Sequence changes in a minibinder against a phage major tail protein

The target is the phi13 family phage major tail protein from Cellulosilyticum.

Target sequence: MDKLADTTEVTLGSGDLYMQLYANAIPEDAELEVDANCVAHIDSGATLKYGVTYKDVEDSKGQVVKSFITKEDVTFGTGILSWNGDVIAMLCETARVTTTPATAEAKGKRVTKIGGRDNANGKYYVIRFRHKKDDGCYIRVTIKGKNTAGFSLPFEKENATVIDAEIKAFAQDAEGTLVIIEEELPQLSA

Starting binder sequence: SREMMIRIFSGLAREARNRSAANVIREILAELRAAPPGSDESERILRFMRNNLRDFRRLVRMLQ

A model of the two together, with the target as the first chain:
Amino acid sequence: MDKLADTTEVTLGSGDLYMQLYANAIPEDAELEVDANCVAHIDSGATLKYGVTYKDVEDSKGQVVKSFITKEDVTFGTGILSWNGDVIAMLCETARVTTTPATAEAKGKRVTKIGGRDNANGKYYVIRFRHKKDDGCYIRVTIKGKNTAGFSLPFEKENATVIDAEIKAFAQDAEGTLVIIEEELPQLSA
Amino acid sequence: SREMMIRIFSGLAREARNRSAANVIREILAELRAAPPGSDESERILRFMRNNLRDFRRLVRMLQ
């Protein structure tokens, strides 16, 4: 018996990336797509990856006569241009952030502590990539997920720090939906 | 039910003359047995088994 694995990567064009804590449902567009939830403006390099494993049934001549999907995997890869402790906390399950506000007499500080597996918070996030086409219609890609690939903070003299995130999708509903791709269709002319 | 699907697919695995079909059926059973009963994972495997039962019966009958 042989397994077949197939992976499809799609590079998404320009767009905005929104992240919000997942509670019990994907929120309405107007709730999700607010400035406070925007974590990135993406020029290029956002990638939606779909992987699948099949099991094949072969006849006595070795021809595949039926294939069955046995595993699916969806990940969303992106760079996040701005970072602070609050953004890191969305990408790191063991992060805890404490802020001491600035005053007239002293600088403030934001402290992000990372580590300790017992500190894992188990949170999932709604991740939405939104692209506006030339006709004004939006394409929306939505997953429920969390970053499972870690992150790097490069500190380089000449370059902005970019956090590379890889968000693993989890089932959004009882049917096992891993990703929703929505394409707006233009209004009919009056 | 879980018990019914296990019984049916175990029977199909024993009846299958084609080794590839038998192996796929046995792997599906192993995945179901590894999933916690009542979990979302278990229910998705059971749904897959129900949706493909007719195809597996046909494969077992027709393949040598």
């Amino acid at each position: 018996m042989d397994k077949l694995a197939d992976t499809t990567e799609v590079t998404l064009g320009s767009g905005d990336l929104y992240m919000q804590l997942y509670a019990n449902a994907i929120p309405e567009d107007a709730e999700l797509e607010v400035d406070a939830n925007c974590v990135a403006h993406i020029d290029s390099g956002a990638t939606l990856k779909y992987g699948v494993t099949y099991k094949d049934v072969e006849d006595s001549k070795g021809q595949v006569v039926k294939s069955f999907i046995t595993k699916e995997d969806v990940t969303f890869g992106t760079g996040i241009l701005s970072w602070n402790g609050d953004v890191i906390a969305m990408l790191c399950e063991t992060a805890r952030v404490t802020t001491t506000p600035a005053t007239a007499e002293a600088k403030g500080k934001r402290v992000t502590k990372i580590g300790g597996r017992d500190n894992a918070n188990g949170k999932y996030y709604v991740i939405r990539f939104r692209h506006k086409k030339d006709d004004g219609c939006y394409i929306r890609v939505t997953i429920k997920g969390k970053n499972t690939a870690g992150f790097s903070l490069p500190f380089e003299k000449e370059n902005a720090t970019v956090i590379d995130a890889e968000i693993k999708a989890f089932a959004q509903d009882a049917e096992g939906t891993l990703v929703i791709i929505e394409e707006e269709l233009p209004q009919l002319s009056a | 039910s879980r018990e019914m699907m296990i019984r049916i697919f175990s029977g199909l695995a024993r009846e299958a003359r084609n080794r590839s079909a038998a192996n796929v059926i046995r792997e599906i059973l192993a995945e179901l047995r590894a999933a916690p009963p009542g979990s979302d994972e278990s229910e998705r495997i059971l749904r897959f088994m129900r949706n493909n039962l007719r195809d597996f019966r046909r494969l077992v009958r027709m393949l040598q």

All structures and binding outcomes here are computational predictions and have not been measured.

Candidate 1 carries p.Ser20Tyr/p.Glu31Trp, both in binder helix 2. Binder Ser20 hydrogen-bonds to the backbone of target Asp56 and Glu58, while binder Glu31 grazes target Thr70. The pair is expected to weaken binding, so the starting binder remains the parent sequence. No reliable bound arrangement emerges. Either large ring might crowd the target's strands, but their effects cannot be separated.

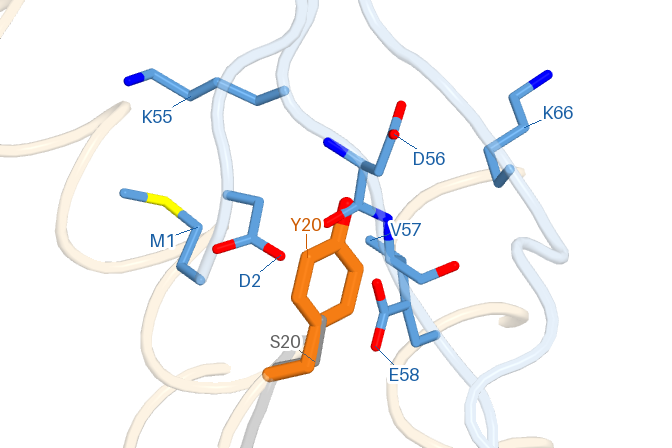
The p.Ser20Tyr change overlaid on the parent's pose, with the old side chain gray, the new one orange and target residues, including Asp56, Val57 and Glu58, blue. Here and below, any dashes link polar atoms that lie close in one sampled model; the description keeps to bonds found in a majority of the models.

Candidate 2, p.Phe48Leu, replaces a helix 3 ring that rests on target Phe68. The change is predicted to spare affinity for the target and is not kept. The leucine meets target Thr70 instead, and binder Glu31 gains a salt bridge to target Lys55, which may offset the lost aromatic contact.

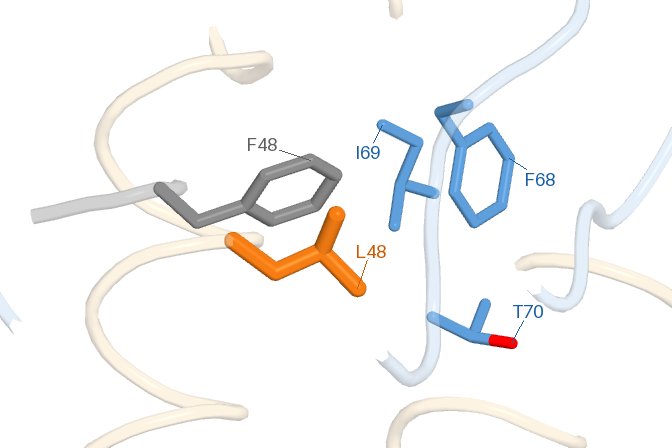
The p.Phe48Leu change beside target Phe68, Ile69 and Thr70.

Candidate 3, p.Ala21Leu, enlarges a helix 2 residue that only just reaches target Val57. Its modelled interface is likely as good as that of the parent sequence, which is retained. The leucine settles against target Val57, but binder Leu59 leaves that valine and binder Leu63 leaves target Asp59, so gains and losses may cancel.

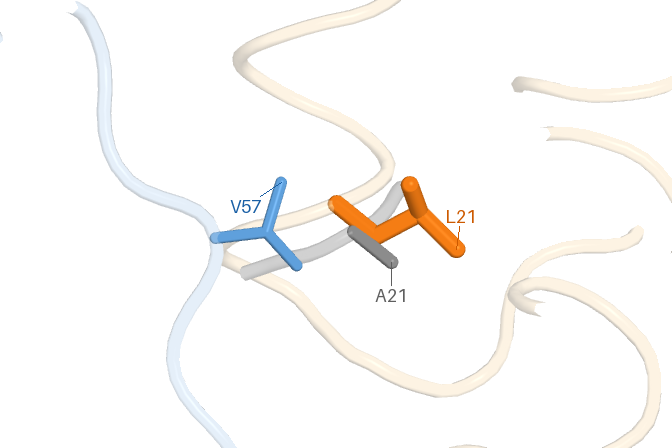
The p.Ala21Leu change beside target Val57.

Candidate 4, p.Ser20Met/p.Phe48Tyr, alters the serine bonded to the target backbone and the ring on target Phe68. It is expected to leave binding as is and is set aside. The methionine lies against target Val57 and Glu58, perhaps making up for the lost hydrogen bonds, while the tyrosine only skims target Phe68 and Ile69.

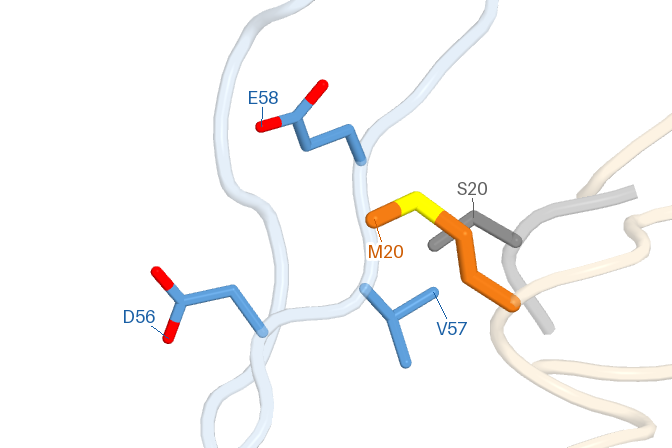
The p.Ser20Met change beside target Asp56, Val57 and Glu58.

Candidate 5, p.Asn18Arg/p.Leu63Phe, alters two binder loop residues: Asn18 hydrogen-bonds to the backbone of target Glu58, and Leu63 touches target Asp59 and Val65. The pair is predicted to compromise affinity and is dropped. The binder cannot be placed with confidence, possibly because the longer arginine misses the backbone bond or the ring fits poorly.

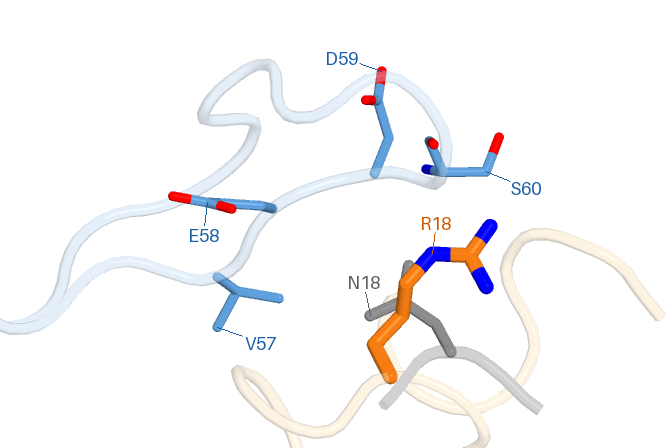
The p.Asn18Arg change beside target Val57, Glu58, Asp59 and Ser60.

Candidate 6, p.Phe56Glu, replaces another helix 3 ring lying against target Phe68. Its modelled interface is likely worse than that of the parent sequence, which stands. No dependable pose is found. Since the change is made alone, it suggests that a carboxylate is a poor substitute for nonpolar packing beside the target's ring.

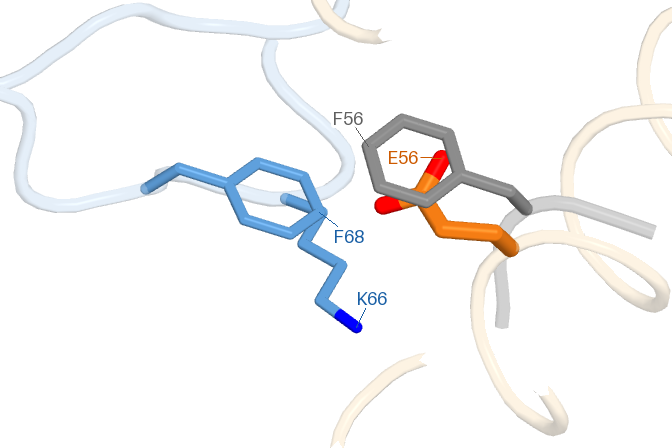
The p.Phe56Glu change beside target Lys66 and Phe68.

Candidate 7, p.Ser20Leu/p.Phe56His, replaces the serine bonded to target Asp56 and Glu58 and the same partner of target Phe68. It is expected to weaken binding and is discarded. Its contacts are uncertain. Histidine's polarity may be unwelcome, as glutamate's appears to be, although the leucine could also contribute.

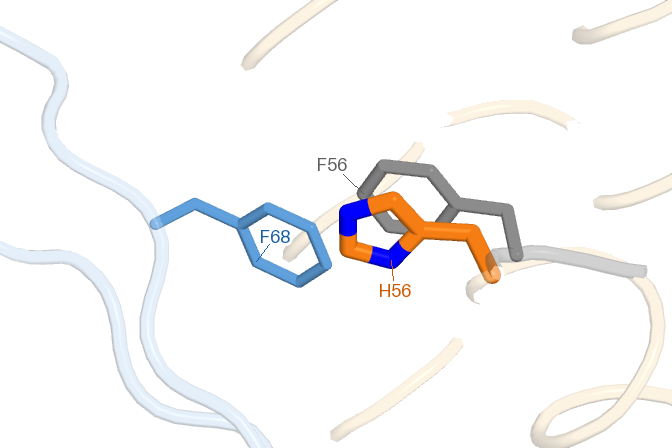
The p.Phe56His change overlaid on the parent's pose, beside target Phe68.

Candidate 8 carries p.Phe48Asp/p.Leu59Lys in helix 3. Both original residues touch target Phe68, and the leucine also reaches target Val57 and Lys66. The pair is predicted to compromise affinity and is not kept. No convincing complex results, plausibly because charges now face a nonpolar patch, with the new lysine also near target Lys66.

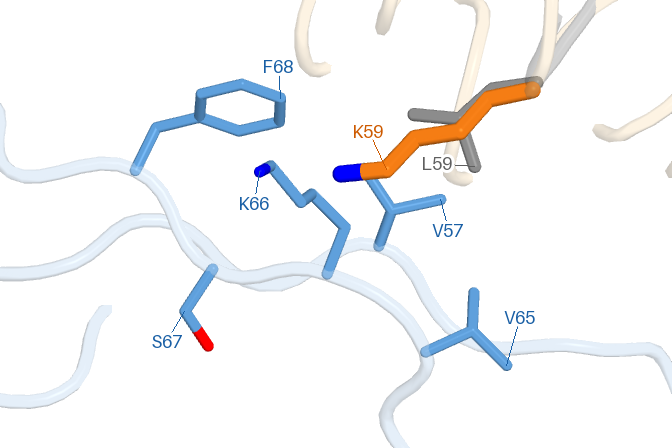
The p.Leu59Lys change overlaid on the parent's pose, near target Val57, Lys66 and Phe68.

Candidate 9 carries p.Arg44Gln/p.Met62Gln, also in helix 3. Binder Arg44 leans on target Gly176, whereas binder Met62 has no lasting target contact. The modelled interface is likely better than that of the parent sequence, and this candidate becomes the parent. Neither glutamine holds a steady contact, but binder Glu31 gains a salt bridge to target Lys55 and binder Asp55 meets target Phe68. The benefit seems indirect and cannot be assigned to either change.

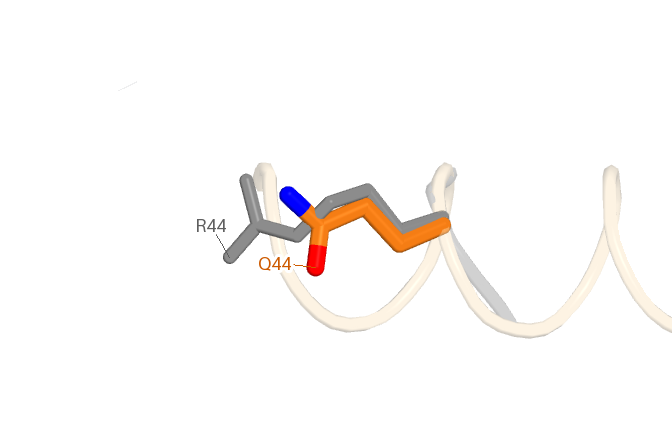
The p.Arg44Gln change, with the earlier binder overlaid on the candidate's pose and no target residue near enough to draw.

Candidate 10, p.Leu59Tyr, replaces the leucine seated among target Val57, Lys66 and Phe68. It is expected to weaken binding and is dropped. The tyrosine keeps those partners, but the binder shifts, making some new contacts while losing others, including the salt bridge from its Glu31 to target Lys55. In this sequence, accommodating the ring may displace helix 2.

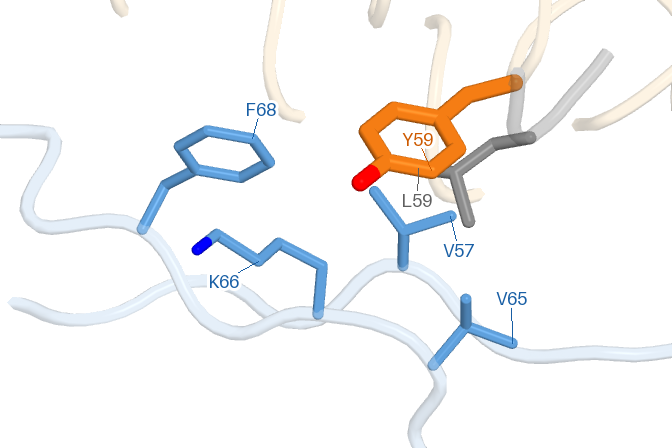
The p.Leu59Tyr change beside target Val57, Val65, Lys66 and Phe68.

Candidate 11, p.Ser20Pro/p.Leu63Phe, replaces the serine bonded to the backbone of target Glu58 and the leucine touching target Val65. The pair is predicted to compromise affinity severely and is discarded. No reliable pose remains. Proline cannot donate a hydrogen bond and may distort the local backbone, though the phenylalanine, also present in candidate 5, may share responsibility.

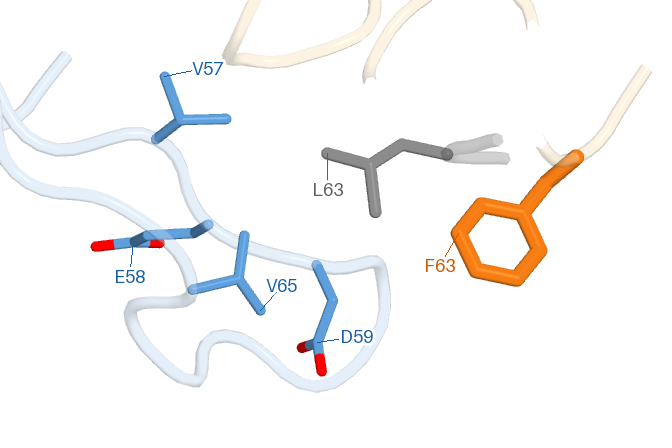
The p.Leu63Phe change overlaid on the parent's pose, near target Asp59 and Val65.

Candidate 12, p.Ala21Leu/p.Gln62Met, enlarges the alanine that grazes target Val57 and restores methionine at a position without steady target contact. Its modelled interface is likely on a par with that of the parent sequence, which is retained. Binder Leu21 again gains target Val57 as binder Leu59 loses it, apparently an even exchange here, and the methionine finds no partner.

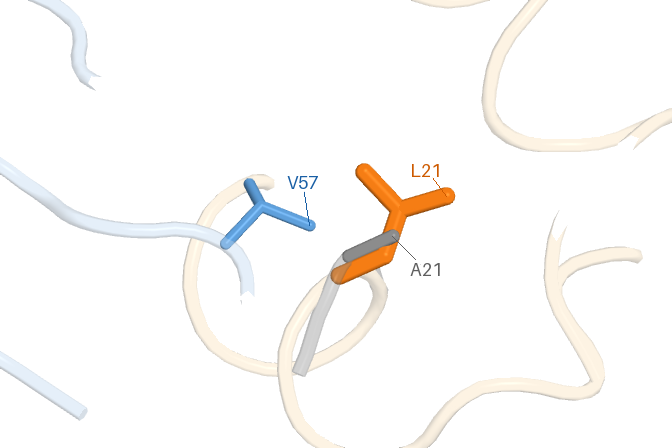
The p.Ala21Leu change next to target Val57.

Candidate 13 carries p.Phe48Leu/p.Asn51Gln in helix 3. Binder Phe48 now touches target Phe68 and Thr70, while binder Asn51 makes no consistent contact. The pair is expected to improve binding and is carried forward. The leucine sits against target Ile69 and Thr70, and the glutamine stays unengaged. Binder Asp40 and Arg47 gain contacts with target Phe170 and Gly176, respectively, suggesting that the helix settles closer to that target loop. The leucine alone is neutral in candidate 2, so the gain may depend on the glutamine or on the altered parent.

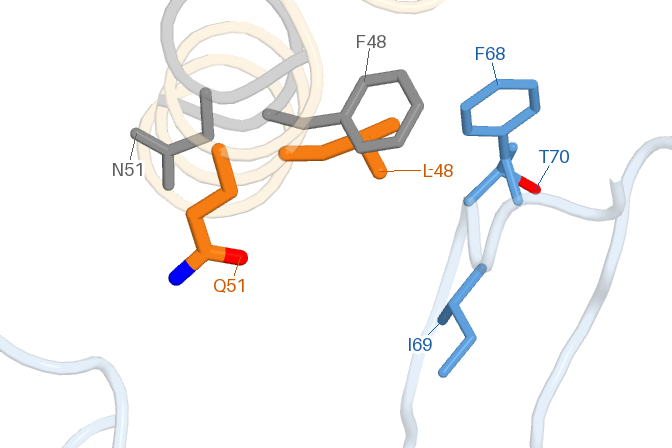
The p.Phe48Leu/p.Asn51Gln changes with target Phe68, Ile69 and Thr70.

Candidate 14, p.Asp40Tyr/p.Asp55Ser, removes two acids from helix 3. Binder Asp40 touches target Phe170, and binder Asp55 touches target Phe68 and forms a salt bridge with target Lys66. The pair is predicted to compromise affinity and is not kept. The tyrosine rests on target Ala171 and hydrogen-bonds to its backbone, while the serine retains only target Phe68. The missing salt bridge is a plausible cause, though binder Arg47 also loses target Gly176.

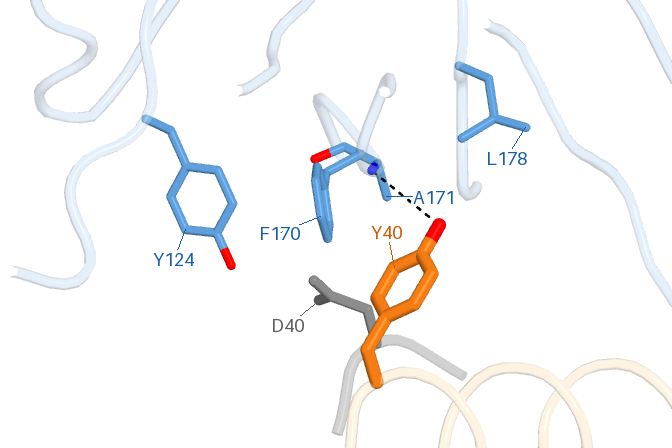
The p.Asp40Tyr change beside target Tyr124, Phe170, Ala171 and Leu178.

Candidate 15 carries p.Ser20Gln/p.Val24Phe in helix 2, where the serine bonds to target Glu58 and the valine nestles against target Lys55 and Val57. Its modelled interface is likely far worse than that of the parent sequence, which stands. The binder has no trustworthy placement. Larger side chains at either position may hold the helix away from the target strand.

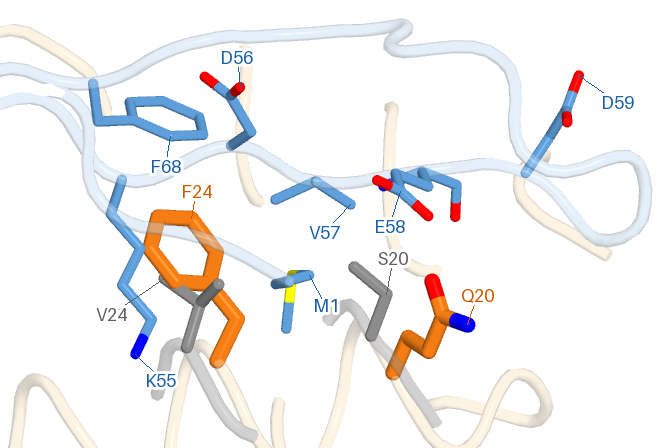
The p.Ser20Gln/p.Val24Phe changes near target Lys55, Asp56, Val57 and Glu58.

Candidate 16 applies p.Ala21Leu to the current parent sequence, whose alanine still only brushes target Val57. It is expected to improve binding greatly and becomes the parent. The leucine again takes over target Val57 from binder Leu59, but now binder Ile28 also meets target Lys55, and binder Asn52 hydrogen-bonds to the backbone of target Ile69. Given the neutral candidates 3 and 12, the benefit probably depends on how the other retained changes seat the helices.

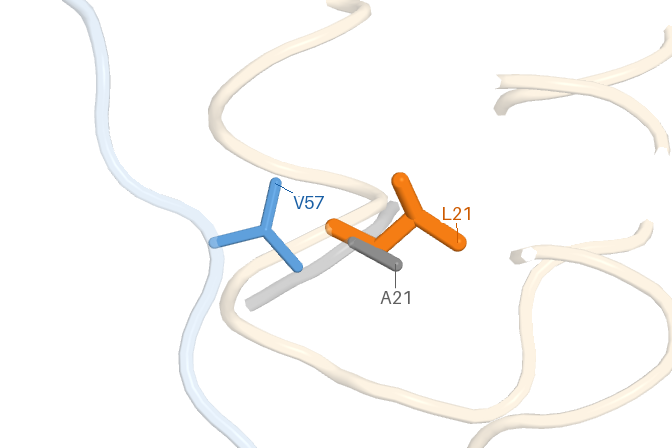
The p.Ala21Leu change with target Val57.

Candidate 17, p.Arg17Lys/p.Leu59Tyr, alters a loop arginine with no stable target contact and the leucine now resting on target Lys66 and Phe68. The pair is predicted to spare affinity and is set aside. The new lysine makes no steady contact, and the tyrosine keeps only target Lys66. The ring may cost less than in candidate 10 because binder Leu21 now covers target Val57.

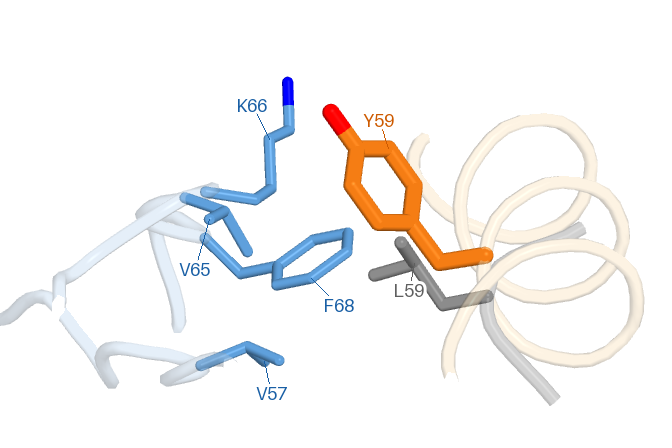
The p.Leu59Tyr change near target Val57, Val65, Lys66 and Phe68.

Candidate 18, p.Arg58Glu/p.Leu59Tyr, reverses the charge of a helix 3 residue lacking steady target contact and again replaces the leucine on target Lys66 and Phe68. Its modelled interface is likely far worse than that of the parent sequence, which is retained. The tyrosine touches target Val65 and Lys66, the glutamate has no partner, and binder Asp55 loses its packing against target Lys66. Comparison with candidate 17 points toward the charge reversal, but the contacts do not explain so large a loss.

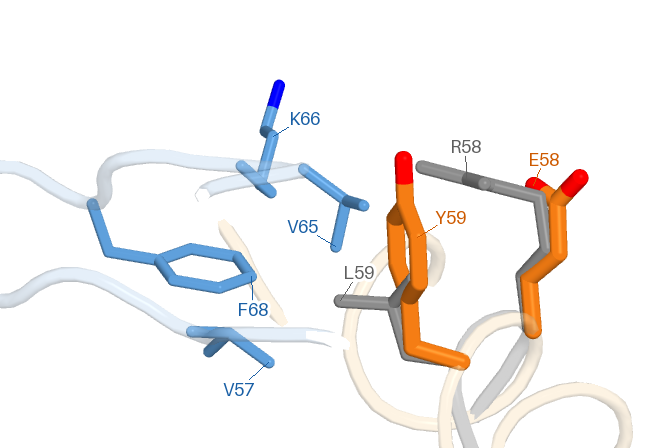
The p.Arg58Glu/p.Leu59Tyr changes with target Val57, Val65, Lys66 and Phe68.

The best design overall is candidate 16, which carries p.Ala21Leu/p.Arg44Gln/p.Phe48Leu/p.Asn51Gln/p.Met62Gln. Its interface is modelled with confidence, and it is predicted to bind far better than the starting binder.

Final binder sequence: SREMMIRIFSGLAREARNRSLANVIREILAELRAAPPGSDESEQILRLMRQNLRDFRRLVRQLQ

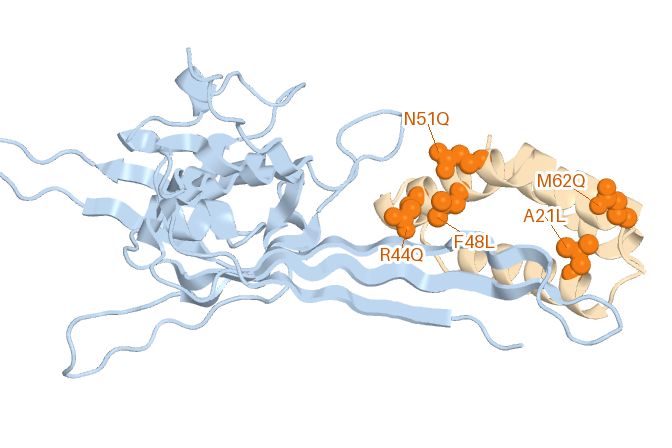
The whole final complex, with the target pale blue, the binder pale orange and side chains that differ from the start as orange spheres.

The predictions favor a binder that covers the target's strands with nonpolar side chains: Leu21 and a compact Val24 on target Val57, Ile28 and Leu48 on target Thr70, Phe56 and Leu59 on target Phe68, and Leu63 on target Val65. Around this core they favor acids facing lysines, with binder Glu27 and Glu31 at target Lys55 and binder Asp55 at target Lys66. Small polar side chains bond to the target backbone, binder Asn18 and Ser20 at target Glu58 and binder Asn52 at target Ile69. In the final model, binder Asp40, Gln44 and Arg47 add hydrogen bonds to target Tyr124, Glu72 and Ala174, respectively.

The predictions disfavor charge in the nonpolar core, most clearly at binder position 56, and tyrosine at position 59 is at best neutral. Paired changes also argue, less directly, against large rings at binder positions 24 and 63, removing the acid at 55, reversing the charge at 58, and most replacements of Ser20. They support retesting neutral changes as the parent sequence evolves, since the leucines at binder positions 21 and 48 appear in improved candidates only alongside other changes.